# Substitutions in a minibinder against an Acinetobacter DUF3168 protein

The starting design was a 77-residue minibinder directed at a DUF3168 domain-containing protein from Acinetobacter.

Target sequence: MSYLPIYKTLKQSPAVVAILGAEPRVYEDIAPVGATVPYVVWQDLGGKSLNYVDNMPADNDDVMYQLKVYDTNAERASEVRSVVRKALELYCYILNPRISGVDPPTKQYFRGFDASWIHEA

Starting design: GIERITRREAFRLAIRLRRYFRRLLRRNPNAPVEFESEYDDDNNGVPPYQRFTDYEAGITVILYQDGDEFYVEIIRQ

Predicted structure:
Amino acid sequence: MSYLPIYKTLKQSPAVVAILGAEPRVYEDIAPVGATVPYVVWQDLGGKSLNYVDNMPADNDDVMYQLKVYDTNAERASEVRSVVRKALELYCYILNPRISGVDPPTKQYFRGFDASWIHEA
Amino acid sequence: GIERITRREAFRLAIRLRRYFRRLLRRNPNAPVEFESEYDDDNNGVPPYQRFTDYEAGITVILYQDGDEFYVEIIRQ
Repeated sequence: MSYLPIYKTLKQSPAVVAILGAEPRVYEDIAPVGATVPYVVWQDLGGKSLNYVDNMPADNDDVMYQLKVYDTNAERASEVRSVVRKALELYCYILNPRISGVDPPTKQYFRGFDASWIHEA
Repeated sequence: GIERITRREAFRLAIRLRRYFRRLLRRNPNAPVEFESEYDDDNNGVPPYQRFTDYEAGITVILYQDGDEFYVEIIRQ
């Protein structure tokens, strides 16, 4: 269970829906086996990151997450990351804007970011 | 002008401005505000930025990050 409404927020973006589907391919923690690319996986980082100096804001919960777009095409993964980040931009503070790599077992590229969720005050 | 600020000040301001825009858009989905950001560091010499424009108030706030240095620019019309 997550108190981050990432799925709901992304579903409200026409640009996200156009790429990831009307029930967008956005999954918490793990994607279904054989999920259609591109798809998004996000995970709660537990509110702490050893890599972020001063990542405990005075008026914001320390709720951080990592979001990754998976695709067999690296450029498309990067483009989808930009669309997803745009859809979330008023709801998050970007901590690390560029995470990239390859998942060796599937040979899928991933492109992502770390962010802090901004709740209502 | 452009003023140097701390990382903490930049973070707090970015949060406050996002909350402000969300409140405006909640009250009026057509509120004349614009948010733009760029996180790539090879953008024609312009460092990564977050730009908040409130057209009704005539104010633009731009937060820049150049490595470990943070800057704010406030433009009033």

The binder's first helix supplied most of the interface. Its F11 and A14 rested on target Y93, while I15, R18, R19, F21 and R22 covered the area around target L90 and I118, and R26 formed a salt bridge with target E120. From the binder's first strand, F35 met target E89 and L90. In the following loop, Y39 lay against target R85, I94 and P97, and D40 paired with target R98.

All structures and binding outcomes described here are computational predictions, and none was measured. Each mutant was made from, and compared with, the working design, meaning the best one up to that point.

## The helix over target L90 and Y93

R22L replaced a binder arginine that packed against target L90 and Y91 and hydrogen-bonded to the backbone of target I118. Computed binding went down. Leucine kept both packing contacts but could not donate the hydrogen bond, and binder R19 also lost touch with target I118. The arginine's polar tip therefore seemed to add something that a purely hydrophobic side chain could not.

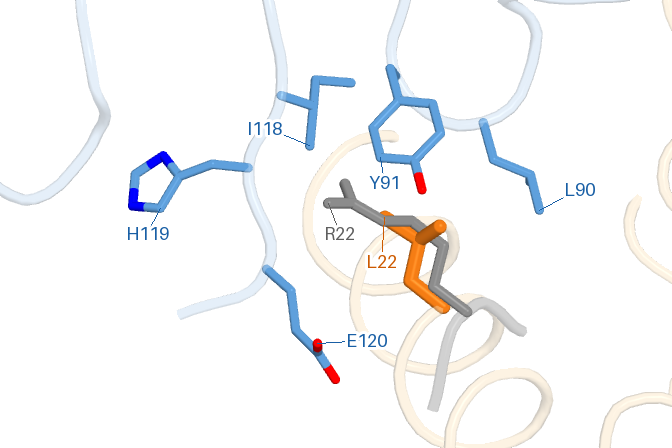
R22L beside target L90, Y91, I118, H119 and E120, with the old side chain in gray, the new one in orange and target residues in blue. Here and below, any dashes link polar atoms that lie close in one sampled model; the text follows the consensus of the predictions, so the two can differ.

F21L changed a helix residue whose only partner was target L90. The mutant was a poorer predicted binder. Leucine still touched L90, so the contacts alone did not explain the decline, although the larger ring may have covered that side chain more fully.

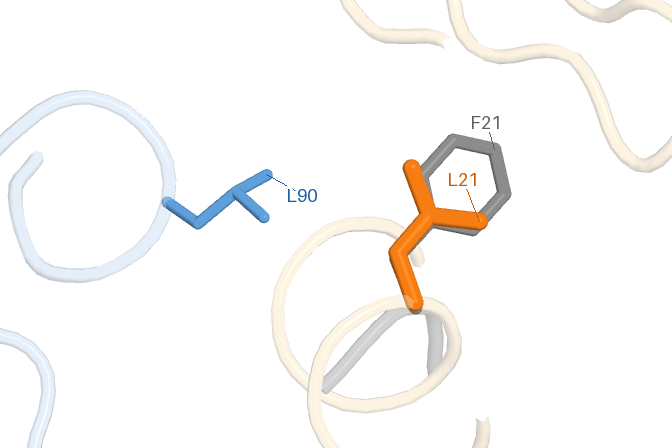
F21L next to target L90.

A14S added a hydroxyl to the small binder side chain lying against target Y93, and was predicted to be deleterious. Serine remained on Y93, and binder F11 gained a contact with target M56. A hydroxyl enclosed without a new hydrogen bond may have been costly, and serine also favors a helix less than alanine does. The starting sequence was still the working design.

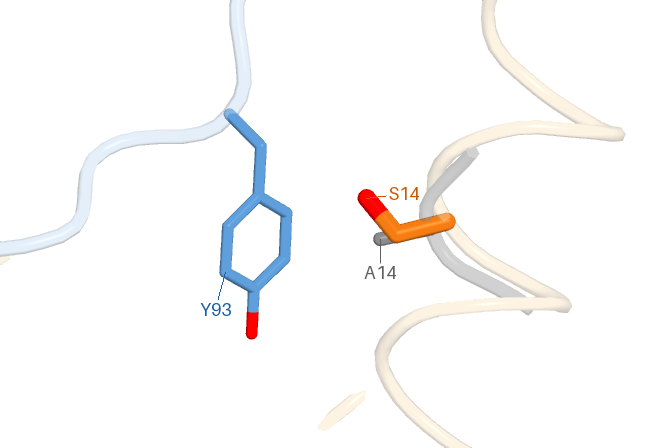
A14S next to target Y93.

## The first strand and its adjoining loop

F35V put a smaller, β-branched residue in place of the binder phenylalanine that packed on target E89 and L90. Computed binding went up, and the mutant became the working design. Valine retained both contacts and made a backbone hydrogen bond to target K86. Binder R18 gained a salt bridge with target E89, binder S37 gained a hydrogen bond to the same glutamate, and binder F11 reached target M56. Valine suits strands, and removing the ring plausibly gave the polar groups room to gather around E89.

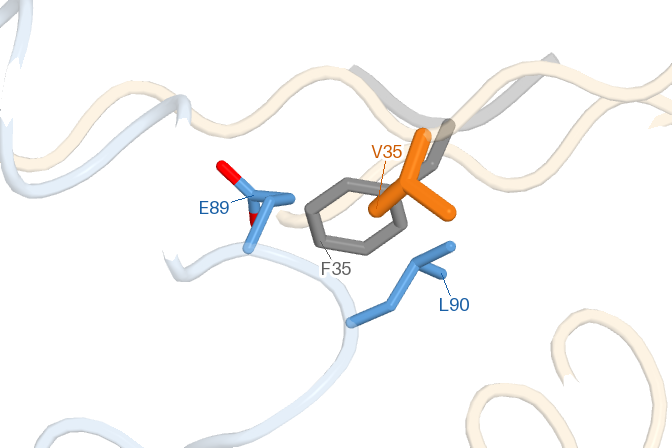
F35V beside target E89 and L90.

D40W placed a large aromatic residue in the binder loop, where the aspartate by then only grazed target R98. It was inferior by the score. Tryptophan made equally little contact with R98, and the backbone hydrogen bond from binder Y39 to that arginine disappeared. Losing a negative charge near R98, or altering the loop's preferred shape, could have accounted for this.

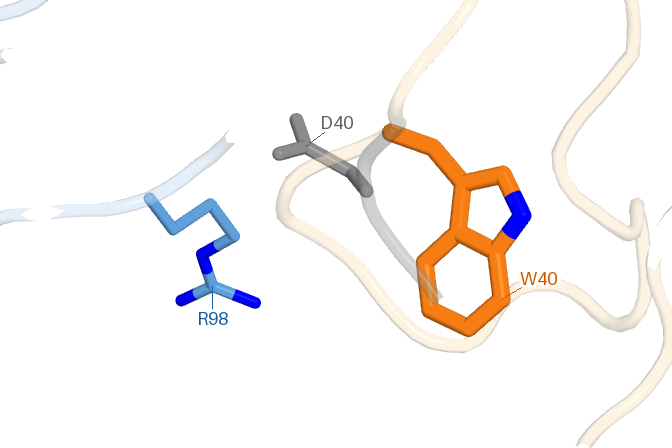
D40W near target R98.

## Side chains around target E89 and L90

R18Y exchanged a well-connected residue of the binder helix. The arginine hydrogen-bonded to the backbone of target E89 and C92, formed a salt bridge with E89, and packed against target L90 and I118. The substitution was predicted to be highly damaging. Tyrosine lay against E89, L90 and I118 but made none of the polar bonds, and binder R19 lost its contact with I118. New contacts from binder R7 to target Y52 and from binder F11 to target S116 did not compensate. The site appeared to need a charged group that could donate several hydrogen bonds at once.

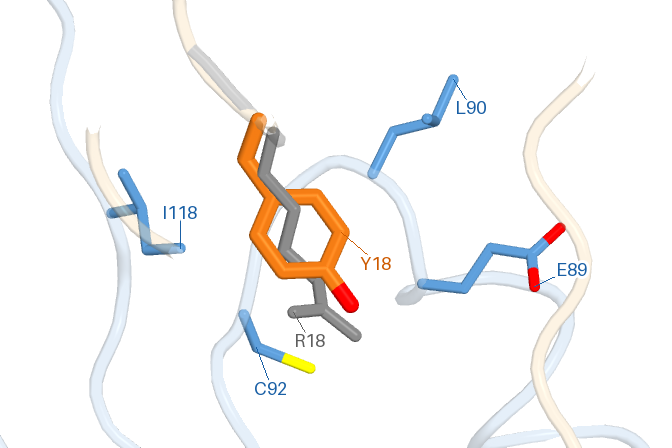
R18Y among target E89, L90, C92 and I118.

Y39D altered the binder loop residue that rested on target R85, I94 and P97 and bonded through its backbone to target R98. Computed binding fell sharply. The mutant could not be placed reliably on the target, so its contacts were uncertain. A short, charged side chain was probably unable to cover the nonpolar surface of I94 and P97, even with arginines nearby.

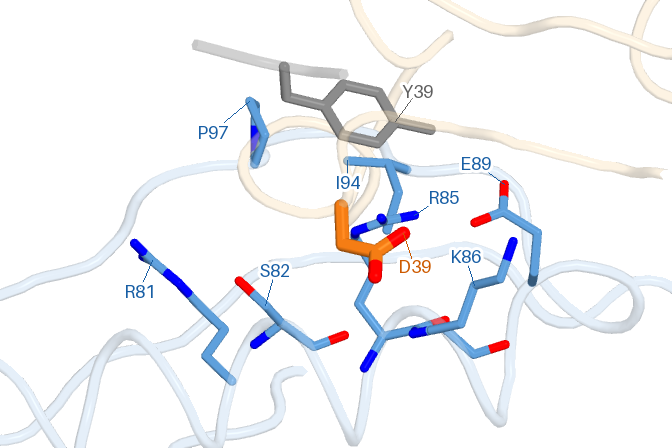
Y39D laid onto the earlier design's pose, with target R81, S82, R85, K86, E89, I94 and P97.

S37A removed the hydroxyl from the binder strand residue that hydrogen-bonded to target E89. The result was a far poorer predicted binder. Alanine scarcely reached E89, the binder shifted on the target, and binder Y39 lost its backbone bond to target R98. The serine's hydrogen bond likely helped to position the strand and the loop beyond it.

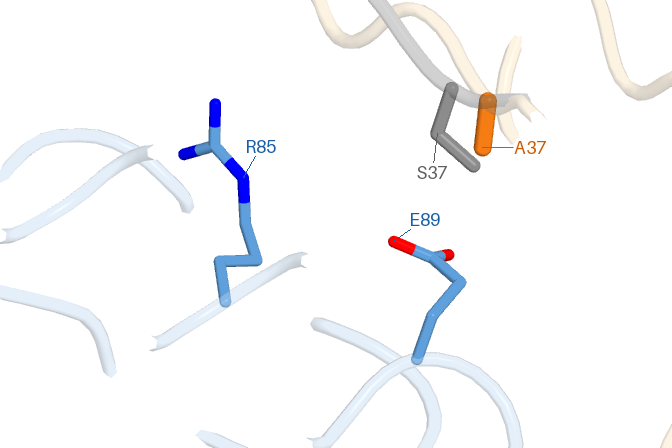
S37A near target R85 and E89.

R22N introduced a short polar side chain where the binder arginine spanned target L90, Y91 and the backbone of I118. It was predicted to be strongly deleterious. Asparagine packed on L90 and bonded to its backbone, but reached neither Y91 nor I118. Binder R19 gained a salt bridge with target D62 while leaving target A121, and the bond between binder Y39 and target R98 was lost. Taken with R22L, this suggested that the position needed both length and a hydrogen-bond donor. The working design still carried F35V alone.

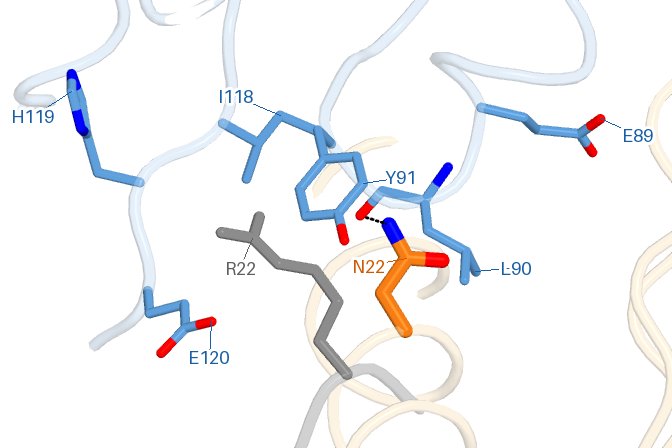
R22N with target E89, L90, Y91, I118, H119 and E120.

## The surface around target Y93

F11Y added a hydroxyl to the binder ring that packed against target N55, M56, P57 and Y93. The substitution was predicted to be beneficial and was carried forward, making F11Y+F35V the working design. Tyrosine kept M56, P57 and Y93 and traded N55 for target N60, while the backbone bond from binder V35 to target K86 lapsed. A ring with a polar tip may have better suited this partly polar target loop, although no new hydrogen bond appeared that would confirm it.

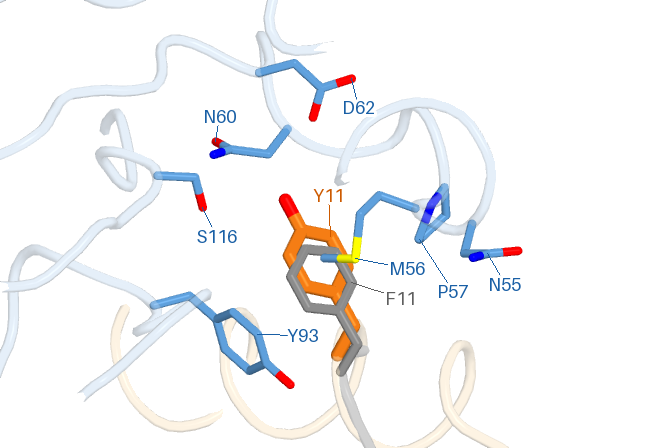
F11Y with target N55, M56, P57, N60, D62, Y93 and S116.

Q50K brought a positive charge into the binder's second strand, at a glutamine that only brushed target Y93. The mutant was far inferior by the score. Lysine had no consistent partner on the target, and the salt bridge to target R98 passed from binder D41 to binder D40. These small changes did not account for so large a drop. An effect of the charge on the binder's own structure was possible but was not established.

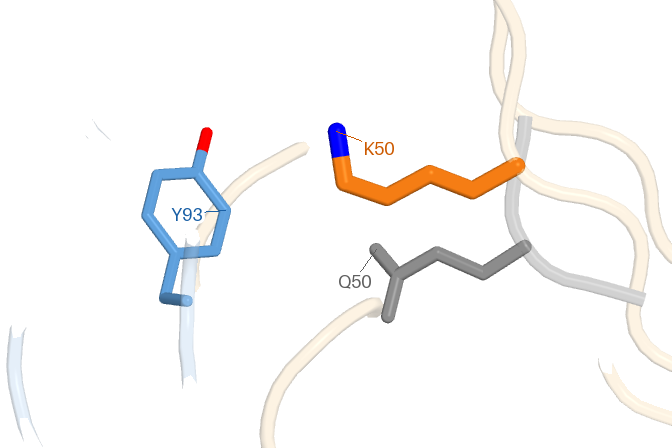
Q50K near target Y93.

A14I enlarged the binder alanine that faced target Y93. Computed binding went down steeply. Isoleucine still packed on Y93, but target E89 lost both its salt bridge with binder R18, which now packed against it, and its hydrogen bond with binder S37. Binder R22 exchanged packing on target L90 for a bond to its backbone, and binder V35 regained its bond to target K86. The extra bulk probably nudged the helix enough to disturb the arrangement around E89.

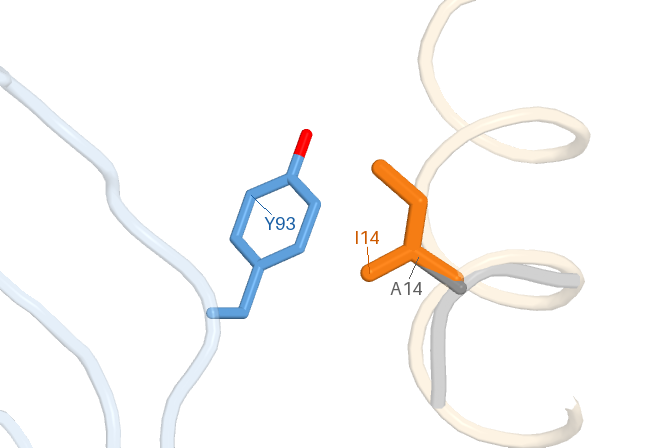
A14I against target Y93.

A14V made a smaller enlargement of the same alanine on target Y93. It too was predicted to be severely damaging. Valine touched Y93, and binder R18, R22 and V35 gained the same contacts as in the isoleucine mutant. The salt bridge from R18 to target E89 again broke, as did one from binder R12 to target D59. Both β-branched residues are also weaker helix formers than alanine. Together with A14S, these results pointed to a tight site best served by a small, nonpolar, helix-favoring residue.

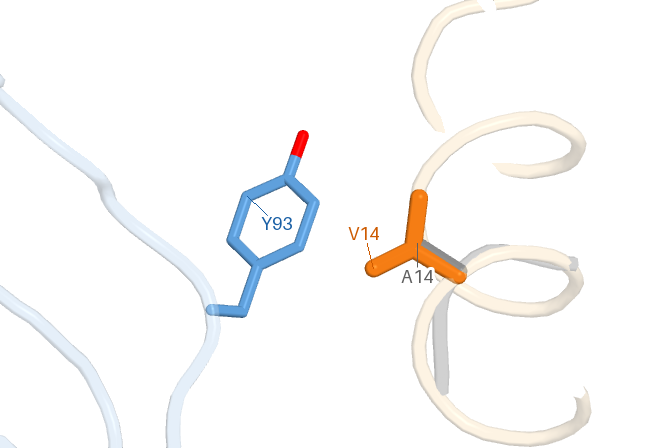
A14V against target Y93.

## Arginines facing target I118

R19K kept the positive charge of a binder residue that packed on target I118 and A121 and hydrogen-bonded to the backbone of target H119. It was predicted to be neutral, and the working design was left unchanged. Lysine preserved the packing without the hydrogen bond. That bond thus seemed dispensable when a long, charged side chain still lay across I118 and A121.

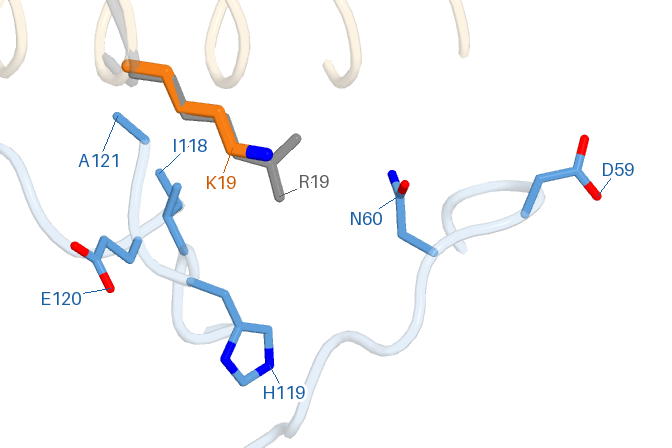
R19K with target D59, N60, I118, H119, E120 and A121.

R18W substituted tryptophan for the binder arginine that bonded to target E89 and C92 and lay against target L90 and I118. This mutant was a much poorer predicted binder, and modelling gave no dependable arrangement of the complex. As with tyrosine, a rigid, uncharged ring presumably could not reproduce the arginine's salt bridge and paired bonds to the target backbone.

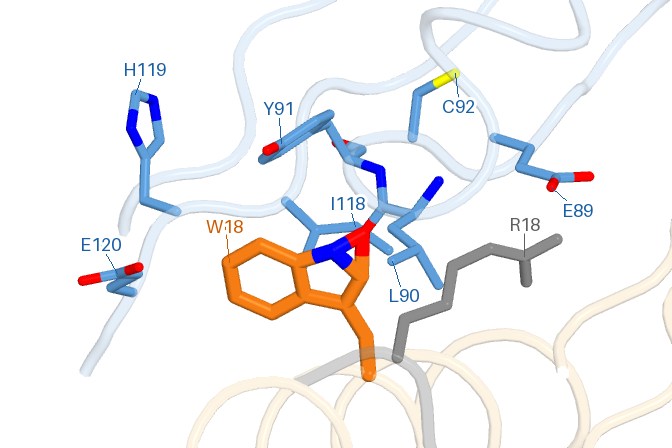
R18W with target E89, L90, Y91, C92, I118, H119 and E120.

## The strand and loop along target E89 to R98

Y39Q placed a flexible, neutral side chain where the binder tyrosine covered target R85, I94 and P97 and made its backbone bond to target R98. Computed binding dropped markedly. Glutamine kept only I94, and the binder settled in a different position. Binder I15 picked up target Y93, but binder R19 left target I118 and binder D41 lost its salt bridge with R98. Since neither aspartate nor glutamine could stand in, the broad aromatic ring appeared to anchor this end of the interface.

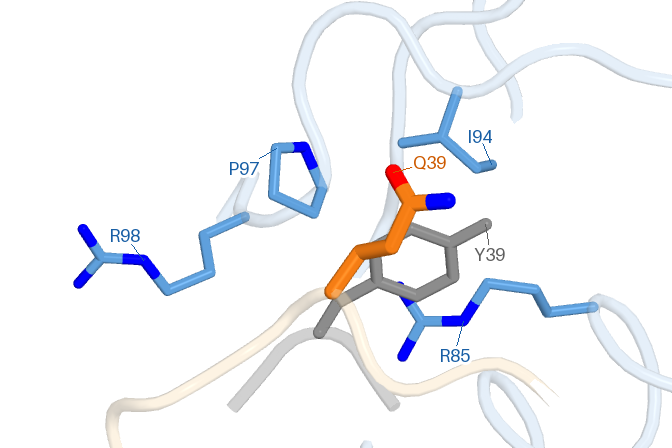
Y39Q with target R85, I94, P97 and R98.

D40Q neutralized the binder aspartate that made marginal contact with target R98, and was predicted to be deleterious. Glutamine formed no lasting contact with the target, so direct interactions explained little. As with D40W, the cost may have come from weaker attraction to R98 or from a change in the loop's shape.

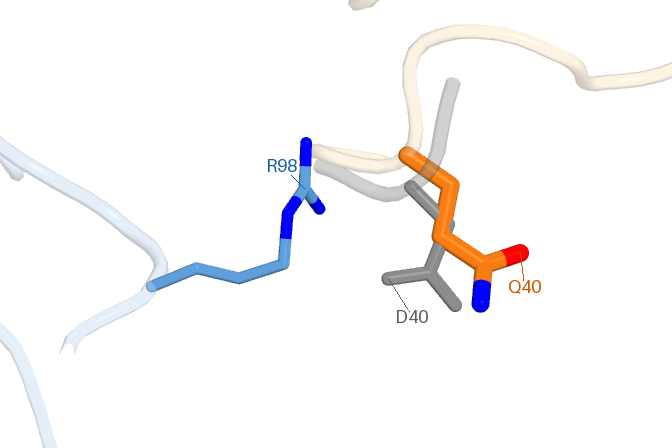
D40Q near target R98.

S37A was then tested in the F11Y+F35V background, where the binder serine still hydrogen-bonded to target E89. It was again far inferior by the score. This time binder A37 and E36 bonded to E89 through their backbones, binder V35 bonded to target K86, and binder R22 paired with target E120. However, the salt bridge from binder R18 to E89 and the backbone bond from binder Y39 to target R98 were lost. The latter vanished in both S37A mutants, supporting the idea that the serine hydroxyl held this segment in place.

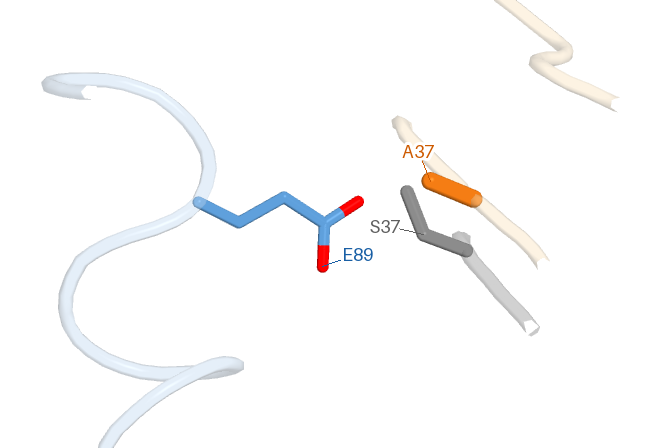
S37A in the F11Y+F35V background, beside target E89.

## The helix edge near target D59

R12S shortened a binder arginine that formed a salt bridge with target D59. The substitution was predicted to be tolerated, with computed binding about the same, and it was not adopted. Serine made no persistent target contact, while binder D40 gained a salt bridge with target R98. The pairing with D59 probably contributed little, as is common for salt bridges at an interface rim, though the new pairing may have offset its loss.

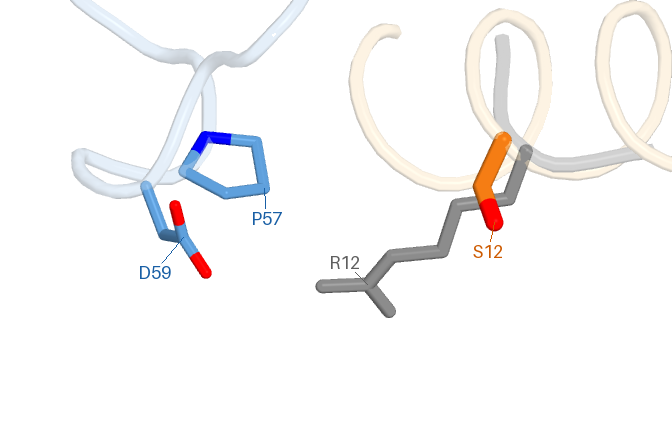
R12S near target P57 and D59.

## The resulting design and the target's preferences

The best design overall was F11Y+F35V. It was a better predicted binder than the starting design, and its interface was modelled with confidence.

Final design: GIERITRREAYRLAIRLRRYFRRLLRRNPNAPVEVESEYDDDNNGVPPYQRFTDYEAGITVILYQDGDEFYVEIIRQ

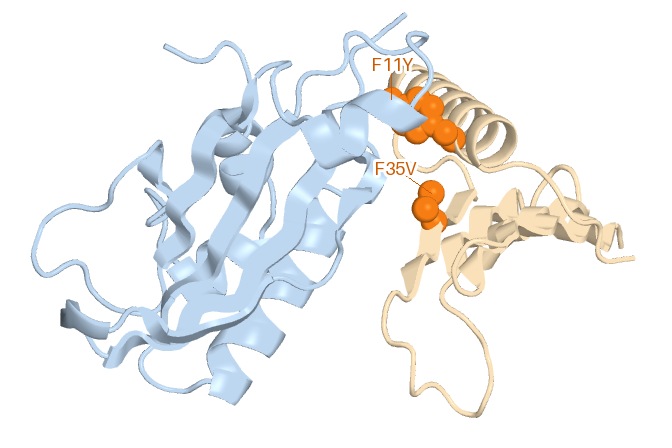
The whole final complex, with the target in pale blue, the binder in pale orange and the side chains that differ from the start as orange spheres.

The predictions favored an interface built around target E89, L90, Y93 and I118. On the binder, they favored arginine at position 18 to engage E89 and the nearby backbone, serine at 37 to hydrogen-bond to E89, and a compact valine at 35 alongside. Arginine was preferred at 22, where it reached from L90 and Y91 to the I118 backbone. Target Y93 was best met by alanine at binder position 14 and tyrosine at 11, and target R85, I94 and P97 by tyrosine at 39. Phenylalanine at 21, aspartate at 40 and glutamine at 50 were also preferred over the alternatives tried, for less evident reasons.

The computed results argued against aromatic rings at binder position 18, shorter uncharged residues at 22, added bulk or polarity at 14, and lysine at 50, as well as against removing the hydroxyl at 37, the ring at 39 or the charge at 40. They left more latitude at position 19, which accepted lysine, and at position 12, which accepted serine.